Substitutions in a minibinder against a Streptomyces winged helix DNA-binding protein

The starting design was a 66-residue minibinder that laid two helices against its target, a winged helix DNA-binding protein from Streptomyces. All structures and effects on binding described here are computed estimates, presumably reasonable but never measured.

Target sequence: MPGGPTSPQLAVLALLAVEQPLDQQTIGERGGFDKSTCGYLIDRMDRAGLIHAAVDPANRRRKLVHLTPEGRSTLDETLPVTRQVEDTMTASLTQSERTELNRLLAKMLTLQGAGSAP

Starting design: MSRRERRELKEALQGAVNRFMLSLVLEEAVRLMEEKGMSPEEAIREAKRRFRERYKYWKKIVEKID

Modelled complex:
């Protein structure tokens, strides 16, 4: 993919970097992907060599997904680019202001952190 | 990578996640207003509900990156 993995692909890589192996169902649940979207995503990433999906020998109805060295390298290459973009977007802010902005945005995104409150 | 660099990376990634999720919520809310006739308040509330689980997982993913 030009410019690195898509946002869904980045999410899968990050999930596996934190915990592997994961089965495909768990990846979908944690990443917020419906079943068909997750299956397509895993197949595409497997063909690209970013992950390896294989039948679980203990349960042949499940695929276990591992992060490949190429997938880890792709994740490691993408995170600094994301950081550079974020640093540029927030260059006029102090570190304390960046932390507060993140807190305020998270508050706006929650159902009970209502910017809709009168 | 040092502990400081890792912490700063995680904060930047949380910023990216938050701004991306906000744009998705707003885009979905506009779609709900146009397609289902919802008020802006109803549309935002419903859009937040639709993305709630995904947002929770993205926040946790970033927090757990080594």
């Amino acid at each position: 993919m030009p410019g690195g993995p898509t946002s869904p692909q980045l999410a899968v890589l990050a999930l596996l970097a934190v915990e592997q192996p994961l089965d495909q169902q768990t990846i979908g649940e944690r990443g917020g992907f419906d079943k068909s979207t997750c299956g397509y995503l895993i197949d595409r990433m497997d063909r690209a060599g970013l992950i390896h999906a294989a039948v679980d020998p203990a349960n042949r109805r499940r695929k276990l997904v591992h992060l490949t060295p190429e997938g880890r390298s792709t994740l490691d290459e993408t995170l600094p680019v994301t950081r550079q973009v974020e640093d540029t977007m927030t260059a006029s802010l102090t570190q304390s202001e960046r932390t507060e902005l993140n807190r305020l945005l998270a508050k706006m995104l929650t159902l009970q952190g209502a910017g809709s409150a009168p | 990578m040092s502990r400081r660099e890792r912490r700063e990376l995680k904060e930047a990634l949380q910023g990216a996640v938050n701004r991306f999720m906000l744009s998705l919520v707003l885009e979905e809310a506009v779609r709900l207003m146009e397609e289902k006739g919802m008020s802006p308040e109803e549309a935002i509330r419903e859009a937040k509900r639709r993305f709630r689980e995904r947002y929770k997982y993205w926040k946790k993913i970033v927090e757990k990156i080594d």

On the binder's first helix, Glu8 and Arg19 formed salt bridges with target Arg83 and Glu86, respectively, while Met21 and Leu22 lay against target Leu109. On the second helix, Lys48 hydrogen-bonded to the backbone of target Met108. Farther along, binder Tyr57, Trp58, Ile61 and Lys64 met target Arg30, Ala11, Leu15 and Val18, in that order. Each mutant was made from and compared with the working design, meaning the best binder so far.

The first mutant combined p.Gly15Thr and p.Lys64Phe. Binder Gly15, in the first helix, had grazed target Glu86 and Asn102, and Lys64 had rested on target Val18. The mutant showed a loss of predicted affinity and was set aside. It could not be placed confidently on the target, so no contacts explained the loss.

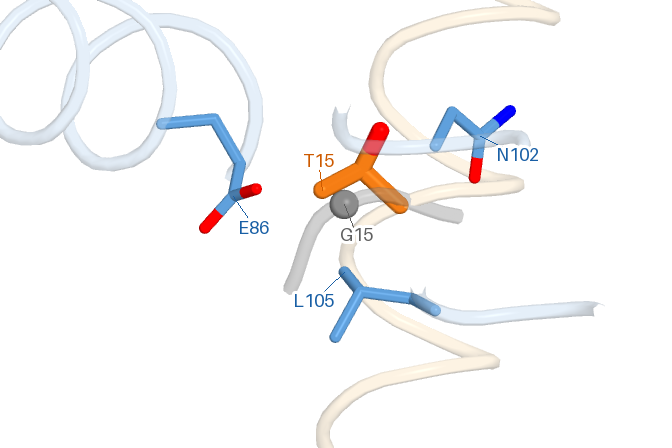
Binder p.Gly15Thr near target Glu86, Asn102 and Leu105, with the old side chain gray, the new one orange and target residues blue. In every panel, a dashed line is a polar contact in that particular model; a bond that most other predictions lack is treated as absent in the text.

Next came p.Glu11Asn, p.Leu22Trp and p.Lys48Gln. Binder Glu11 had hydrogen-bonded to target Gln95 and Thr99, Leu22 had covered target Met108 and Leu109, and Lys48 had bonded to the target backbone nearby. The predicted effect was a large impairment, and the mutant was dropped. No reliable pose emerged. Crowding by tryptophan or lost hydrogen bonds could have been responsible.

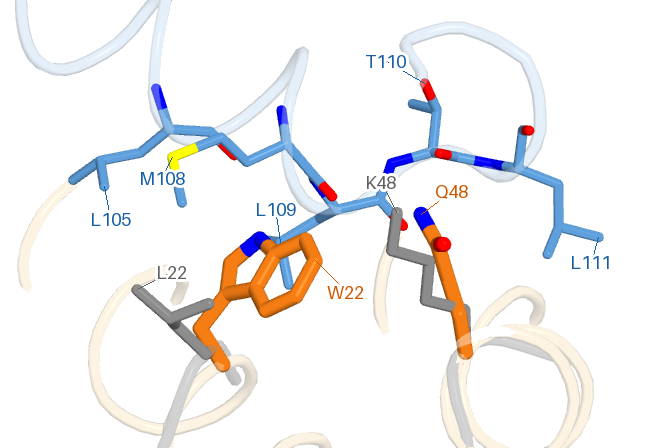
Binder p.Leu22Trp and p.Lys48Gln, overlaid on the earlier pose, near target Met108, Leu109 and Leu111.

Another mutant carried p.Glu11Thr, p.Leu13Trp and p.Arg49Ile. Besides the hydrogen-bonding Glu11, it replaced binder Leu13, which lay on target Leu79 and Thr82, and Arg49, which brushed target Leu111. Its modelled grip was about as tight as before, and it was not adopted. Thr11 traded the side-chain hydrogen bonds for contact with target Arg98, Trp13 kept leucine's partners, and Ile49 settled on target Leu111. The Glu11 side chain thus seemed replaceable, unless the other changes compensated.

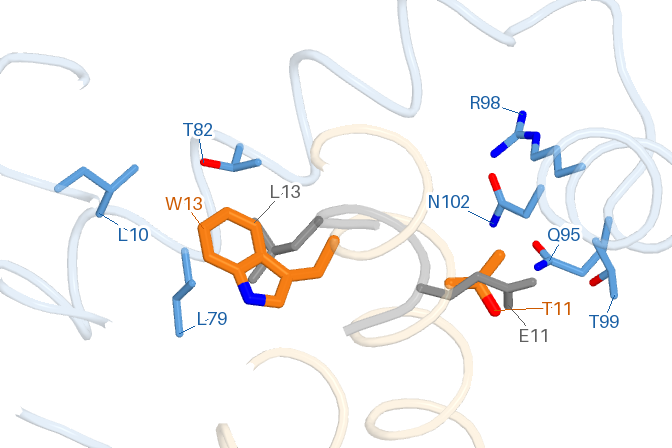
Binder p.Glu11Thr and p.Leu13Trp with target Leu79, Thr82, Gln95, Arg98 and Thr99.

The substitutions p.Gln14Met and p.Ile65Leu altered a first-helix residue and one in the binder's tail, which had only skimmed target Asn102 and Val18, respectively. Predicted affinity rose, and both entered the working design. Met14 stayed marginal, while Leu65 lightly touched target Ala17, Val18, Leu75 and Leu79. Leucine may have suited this nonpolar patch better, though such faint contacts explained little.

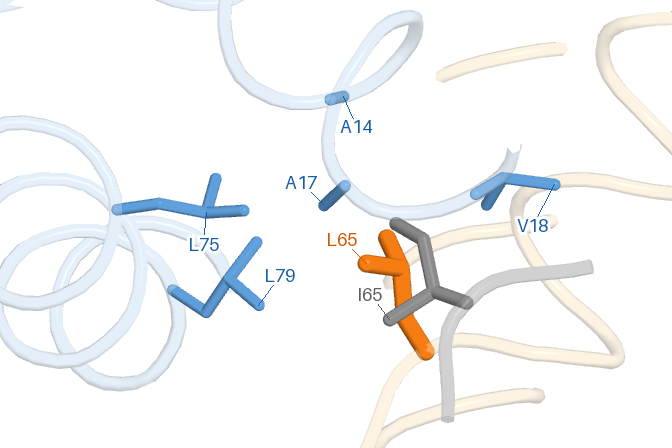
Binder p.Ile65Leu with target Ala17, Val18, Leu75 and Leu79.

The next mutant joined p.Gly15Pro, p.Lys48Ala and p.Tyr57Glu. Binder Gly15 had made little contact, Lys48 had engaged target Met108, Leu109 and Leu111, and Tyr57 had lain against target Leu15 and Arg30, hydrogen-bonding to the latter. Severe impairment was predicted, and the working design stood. No trustworthy pose was found. Proline disrupts helices, alanine cannot make lysine's hydrogen bond and glutamate lacks an aromatic ring, so each was a plausible cause.

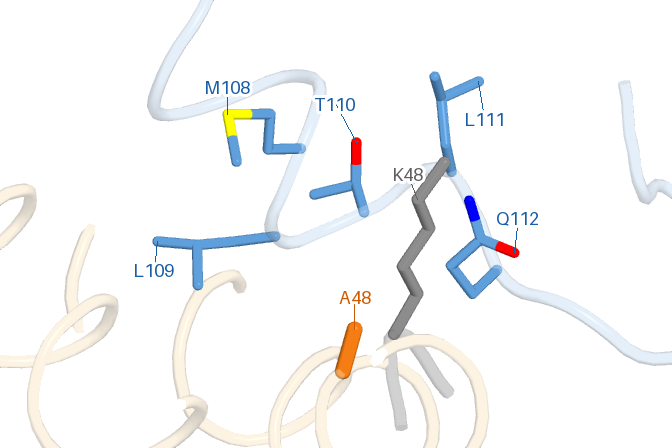
Binder p.Lys48Ala beside target Met108 through Gln112.

In the mutant with p.Glu11Asp and p.Arg54Glu, the binder side chain that reached target Gln95 and Thr99 was shortened. The charge was also reversed at binder Arg54, which had bonded to the backbone of target Glu29 and touched target Arg30 and Gly32. The computed grip was far looser, and the pair was discarded. The pose was uncertain, but glutamate cannot donate arginine's hydrogen bond and might have been repelled by target Glu29.

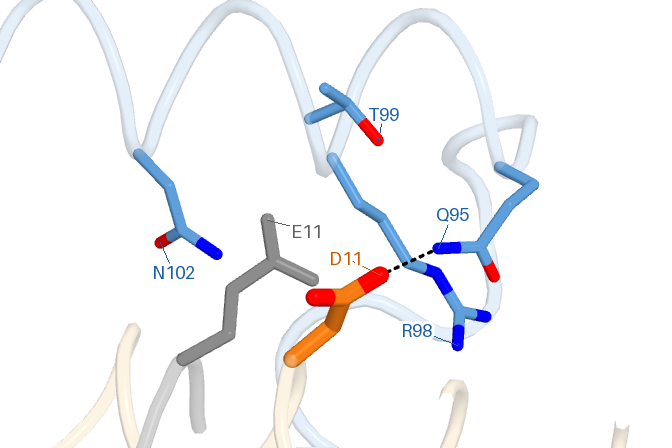
Binder p.Glu11Asp with target Gln95, Arg98, Thr99 and Asn102.

The pair p.Glu8Tyr and p.Arg45Phe replaced the binder's salt-bridge partner for target Arg83 and a second-helix residue that grazed target Leu111 and Gly113. A large loss of predicted affinity followed, and neither was kept. Tyr8 scarcely reached target Arg83, whereas binder Phe45 and Arg52 gained packing against target Leu111. That packing apparently failed to make up for the missing charge pair.

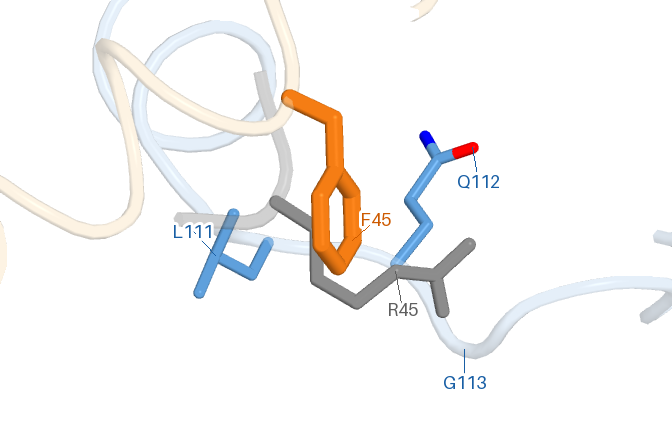
Binder p.Arg45Phe with target Leu111, Gln112 and Gly113.

The single substitution p.Ala16Gln lengthened a first-helix residue that was only just in contact with target Glu86 in the working design. The prediction was an improvement, and Gln16 was carried forward. It hydrogen-bonded to the backbone of target Thr82, while binder Glu8 and Leu9 gained packing against target Arg83 and Leu79. The longer polar side chain probably spanned a gap that alanine had left open.

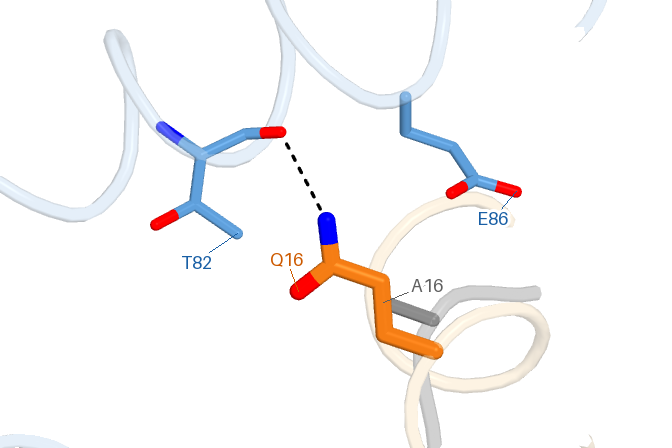
Binder p.Ala16Gln with target Thr82 and Glu86.

The substitutions p.Leu22Ala and p.Lys48Val shortened two binder residues that converged on target Met108 and Leu109 from different helices. The expected grip was much looser than before, and the mutant was rejected. It had no dependable pose, but the smaller side chains presumably gave up both nonpolar burial and lysine's bond to the target backbone.

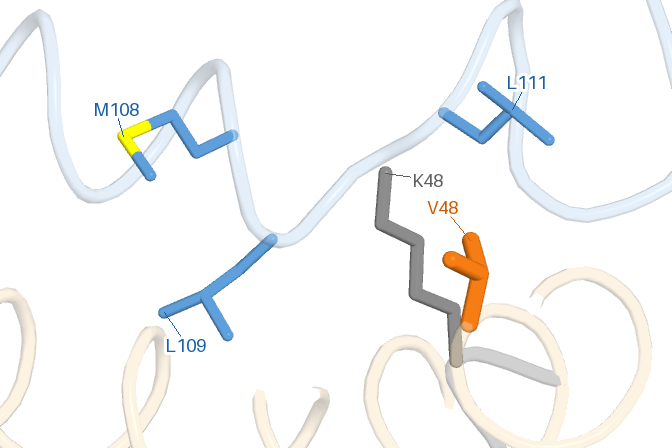
Binder p.Lys48Val, overlaid on the earlier pose, with target Met108, Leu109 and Leu111.

The following mutant introduced p.Phe20Asn in the first helix and p.Arg52Gln in the second, where neither old residue had touched the target consistently. It gained predicted affinity and became the working design. Asn20 touched target Met1 and hydrogen-bonded to target Thr6 and the Gly4 backbone, while Gln52 merely brushed target Leu111. Binder Gln16 switched its bond from the backbone of target Thr82 to that of Thr6. Small amides suit exposed loop backbone, so engagement of the target's N-terminal loop was the likeliest reason, although neither substitution was tested alone.

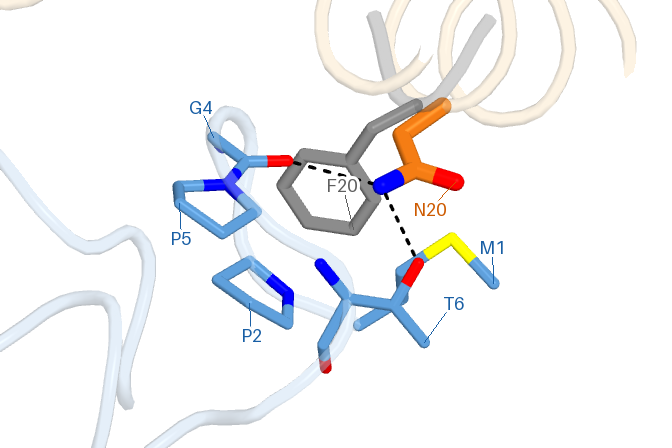
Binder p.Phe20Asn with target Met1, Gly4, Pro5 and Thr6.

Then p.Glu5Ala was paired with p.Arg19Leu. Binder Glu5 had hardly met target Arg83, whereas Arg19 had formed the salt bridge with target Glu86. Binding was predicted to be greatly impaired, and the working design was unchanged. Leu19 leaned on target Leu105 instead, and binder Asn20 lost its bond to target Thr6. Nonpolar contact appeared a poor exchange for the salt bridge.

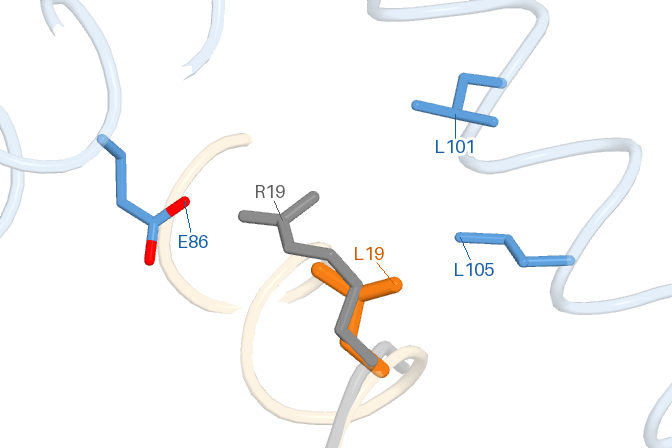
Binder p.Arg19Leu with target Glu86, Leu101 and Leu105.

The combination of p.Arg19Met and p.Tyr57Lys changed the same arginine along with the binder ring that lay on target Leu15 and Arg30. The modelled grip was far looser, and both were dropped. No pose was convincing. Methionine cannot pair with a carboxylate, and lysine may have brought positive charge too near target Arg30.

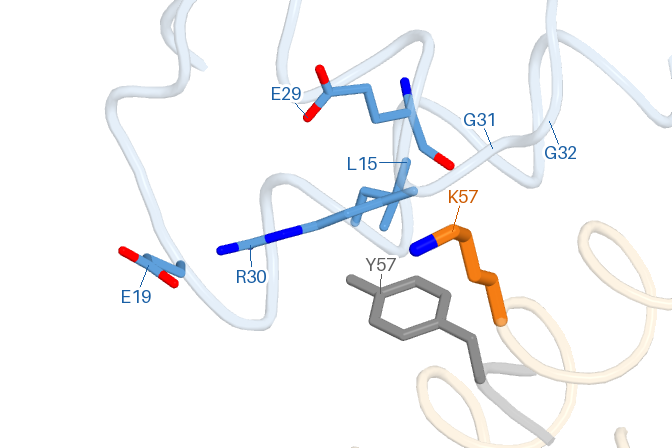
Binder p.Tyr57Lys with target Leu15, Glu19, Glu29 and Arg30.

A further mutant held p.Val17Ile, p.Lys36Glu and p.Ile61Val. Binder Val17 had touched target Gly4, Lys36 had no lasting target contact, and Ile61 had sat on target Ala14, Leu15 and Val18. Predicted affinity increased, and all three joined the working design. Ile17 extended to target Pro5, which binder Leu13 now also touched, while Val61 kept target Ala14 and Val18 but released Leu15. Fuller nonpolar cover of the N-terminal loop may have helped, but the contributions could not be separated.

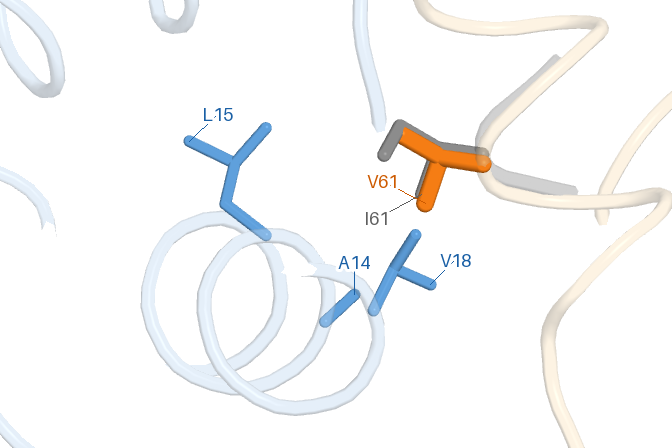
Binder p.Ile61Val with target Ala14, Leu15 and Val18.

The first-helix substitutions p.Arg19Gln and p.Glu27Asp affected the partner of target Glu86 and a residue without stable target contact. The prediction was an impairment, and neither was retained. Gln19 still hydrogen-bonded to target Glu86, but binder Leu22 lost contact with target Met108. A neutral hydrogen bond was probably an incomplete substitute for the charged pair.

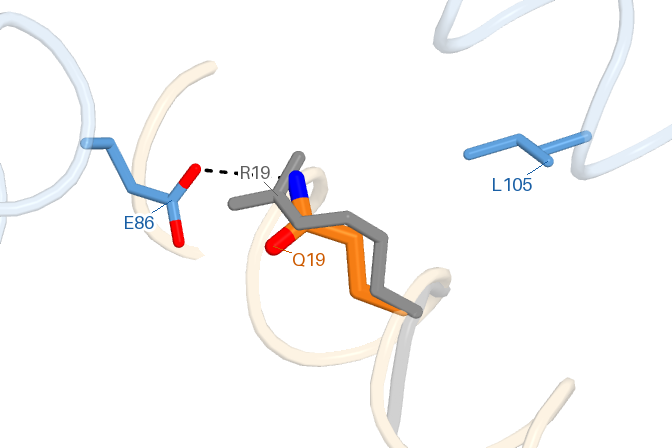
Binder p.Arg19Gln with target Glu86 and Leu105.

Another mutant combined p.Glu11Met, p.Arg49Asn and p.Gln52Ile. Binder Glu11 had bonded to target Gln95 and Thr99, while Arg49 by now rested on target Leu111, which Gln52 grazed. Predicted affinity fell, and the mutant was set aside. Met11 still touched target Thr99 but made no side-chain hydrogen bonds, and Asn49 and Ile52 made only glancing contacts. Lost polar bonds or thinner cover of target Leu111 could have accounted for the decline.

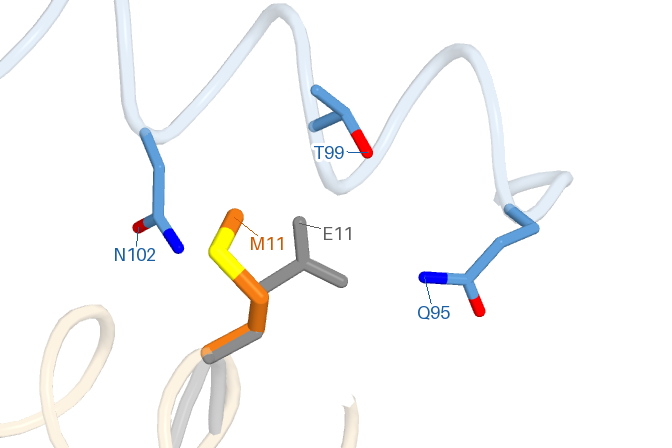
Binder p.Glu11Met with target Gln95, Thr99 and Asn102.

The single substitution p.Lys48Ile replaced the binder lysine that bonded to the backbone of target Met108 and lay along target Leu111. It brought a large loss of predicted affinity, so lysine stayed. Ile48 contacted target Leu109 and Leu111 without that hydrogen bond, and binder Gln16 lost its hold on target Glu86. Since local packing survived, the amino group was probably what mattered, consistent with the poor predictions for mutants carrying glutamine, alanine or valine here.

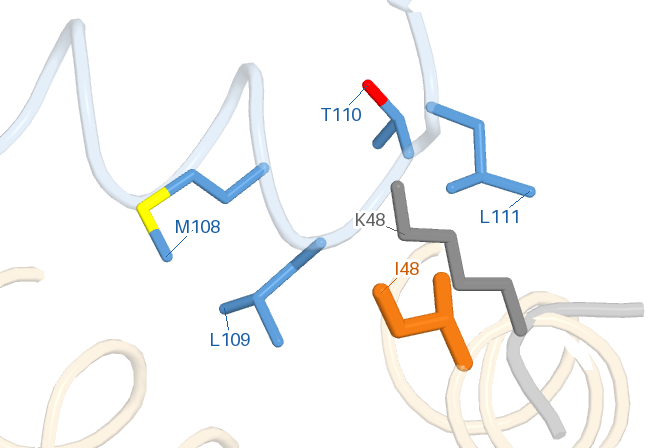
Binder p.Lys48Ile with target Met108, Leu109, Thr110 and Leu111.

The best design carried p.Gln14Met, p.Ala16Gln, p.Val17Ile, p.Phe20Asn, p.Lys36Glu, p.Arg52Gln, p.Ile61Val and p.Ile65Leu. It was predicted to bind far better than the starting design, with a confidently modelled interface.

Final design: MSRRERRELKEALMGQINRNMLSLVLEEAVRLMEEEGMSPEEAIREAKRRFQERYKYWKKVVEKLD

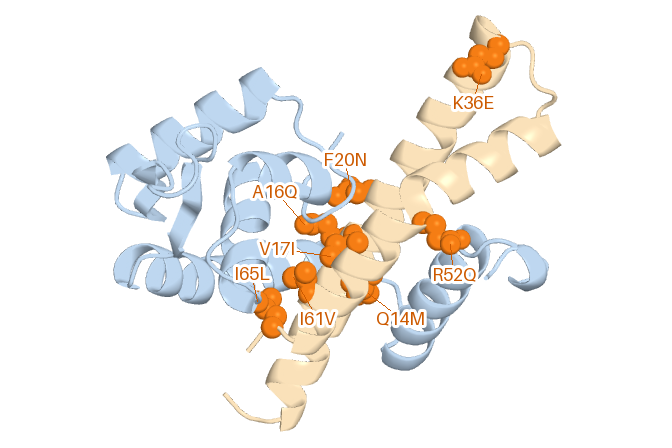
The final complex, with the target pale blue, the binder pale orange and side chains that differ from the start as orange spheres.

Overall, the predictions favored a binder with well-placed charged anchors. The clearest was Lys48, a long, positively charged donor to the backbone of target Met108. Binder Arg19 opposite target Glu86 and, on thinner evidence, Glu8 opposite target Arg83 were also favored, although neither was changed alone. Along the target's N-terminal loop, the preferred binder had amides at positions 16 and 20 and a branched nonpolar residue at 17, with only Gln16 tested in isolation.

The favored packing placed binder Leu22 on target Met108 and Leu109, the aromatic Tyr57 and Trp58 around target Leu15 and Arg30, and the aliphatic Val61 and Leu65 on target Val18 and Leu79. Binder position 11 accepted glutamate or, in one combination, threonine. The predictions argued against trading the anchors at 8, 19 and 48 for hydrophobic or neutral side chains, even where new contacts appeared. More tentatively, they disfavored replacing binder Gly15, reversing the charge of Arg54 or putting a charged residue in place of Tyr57.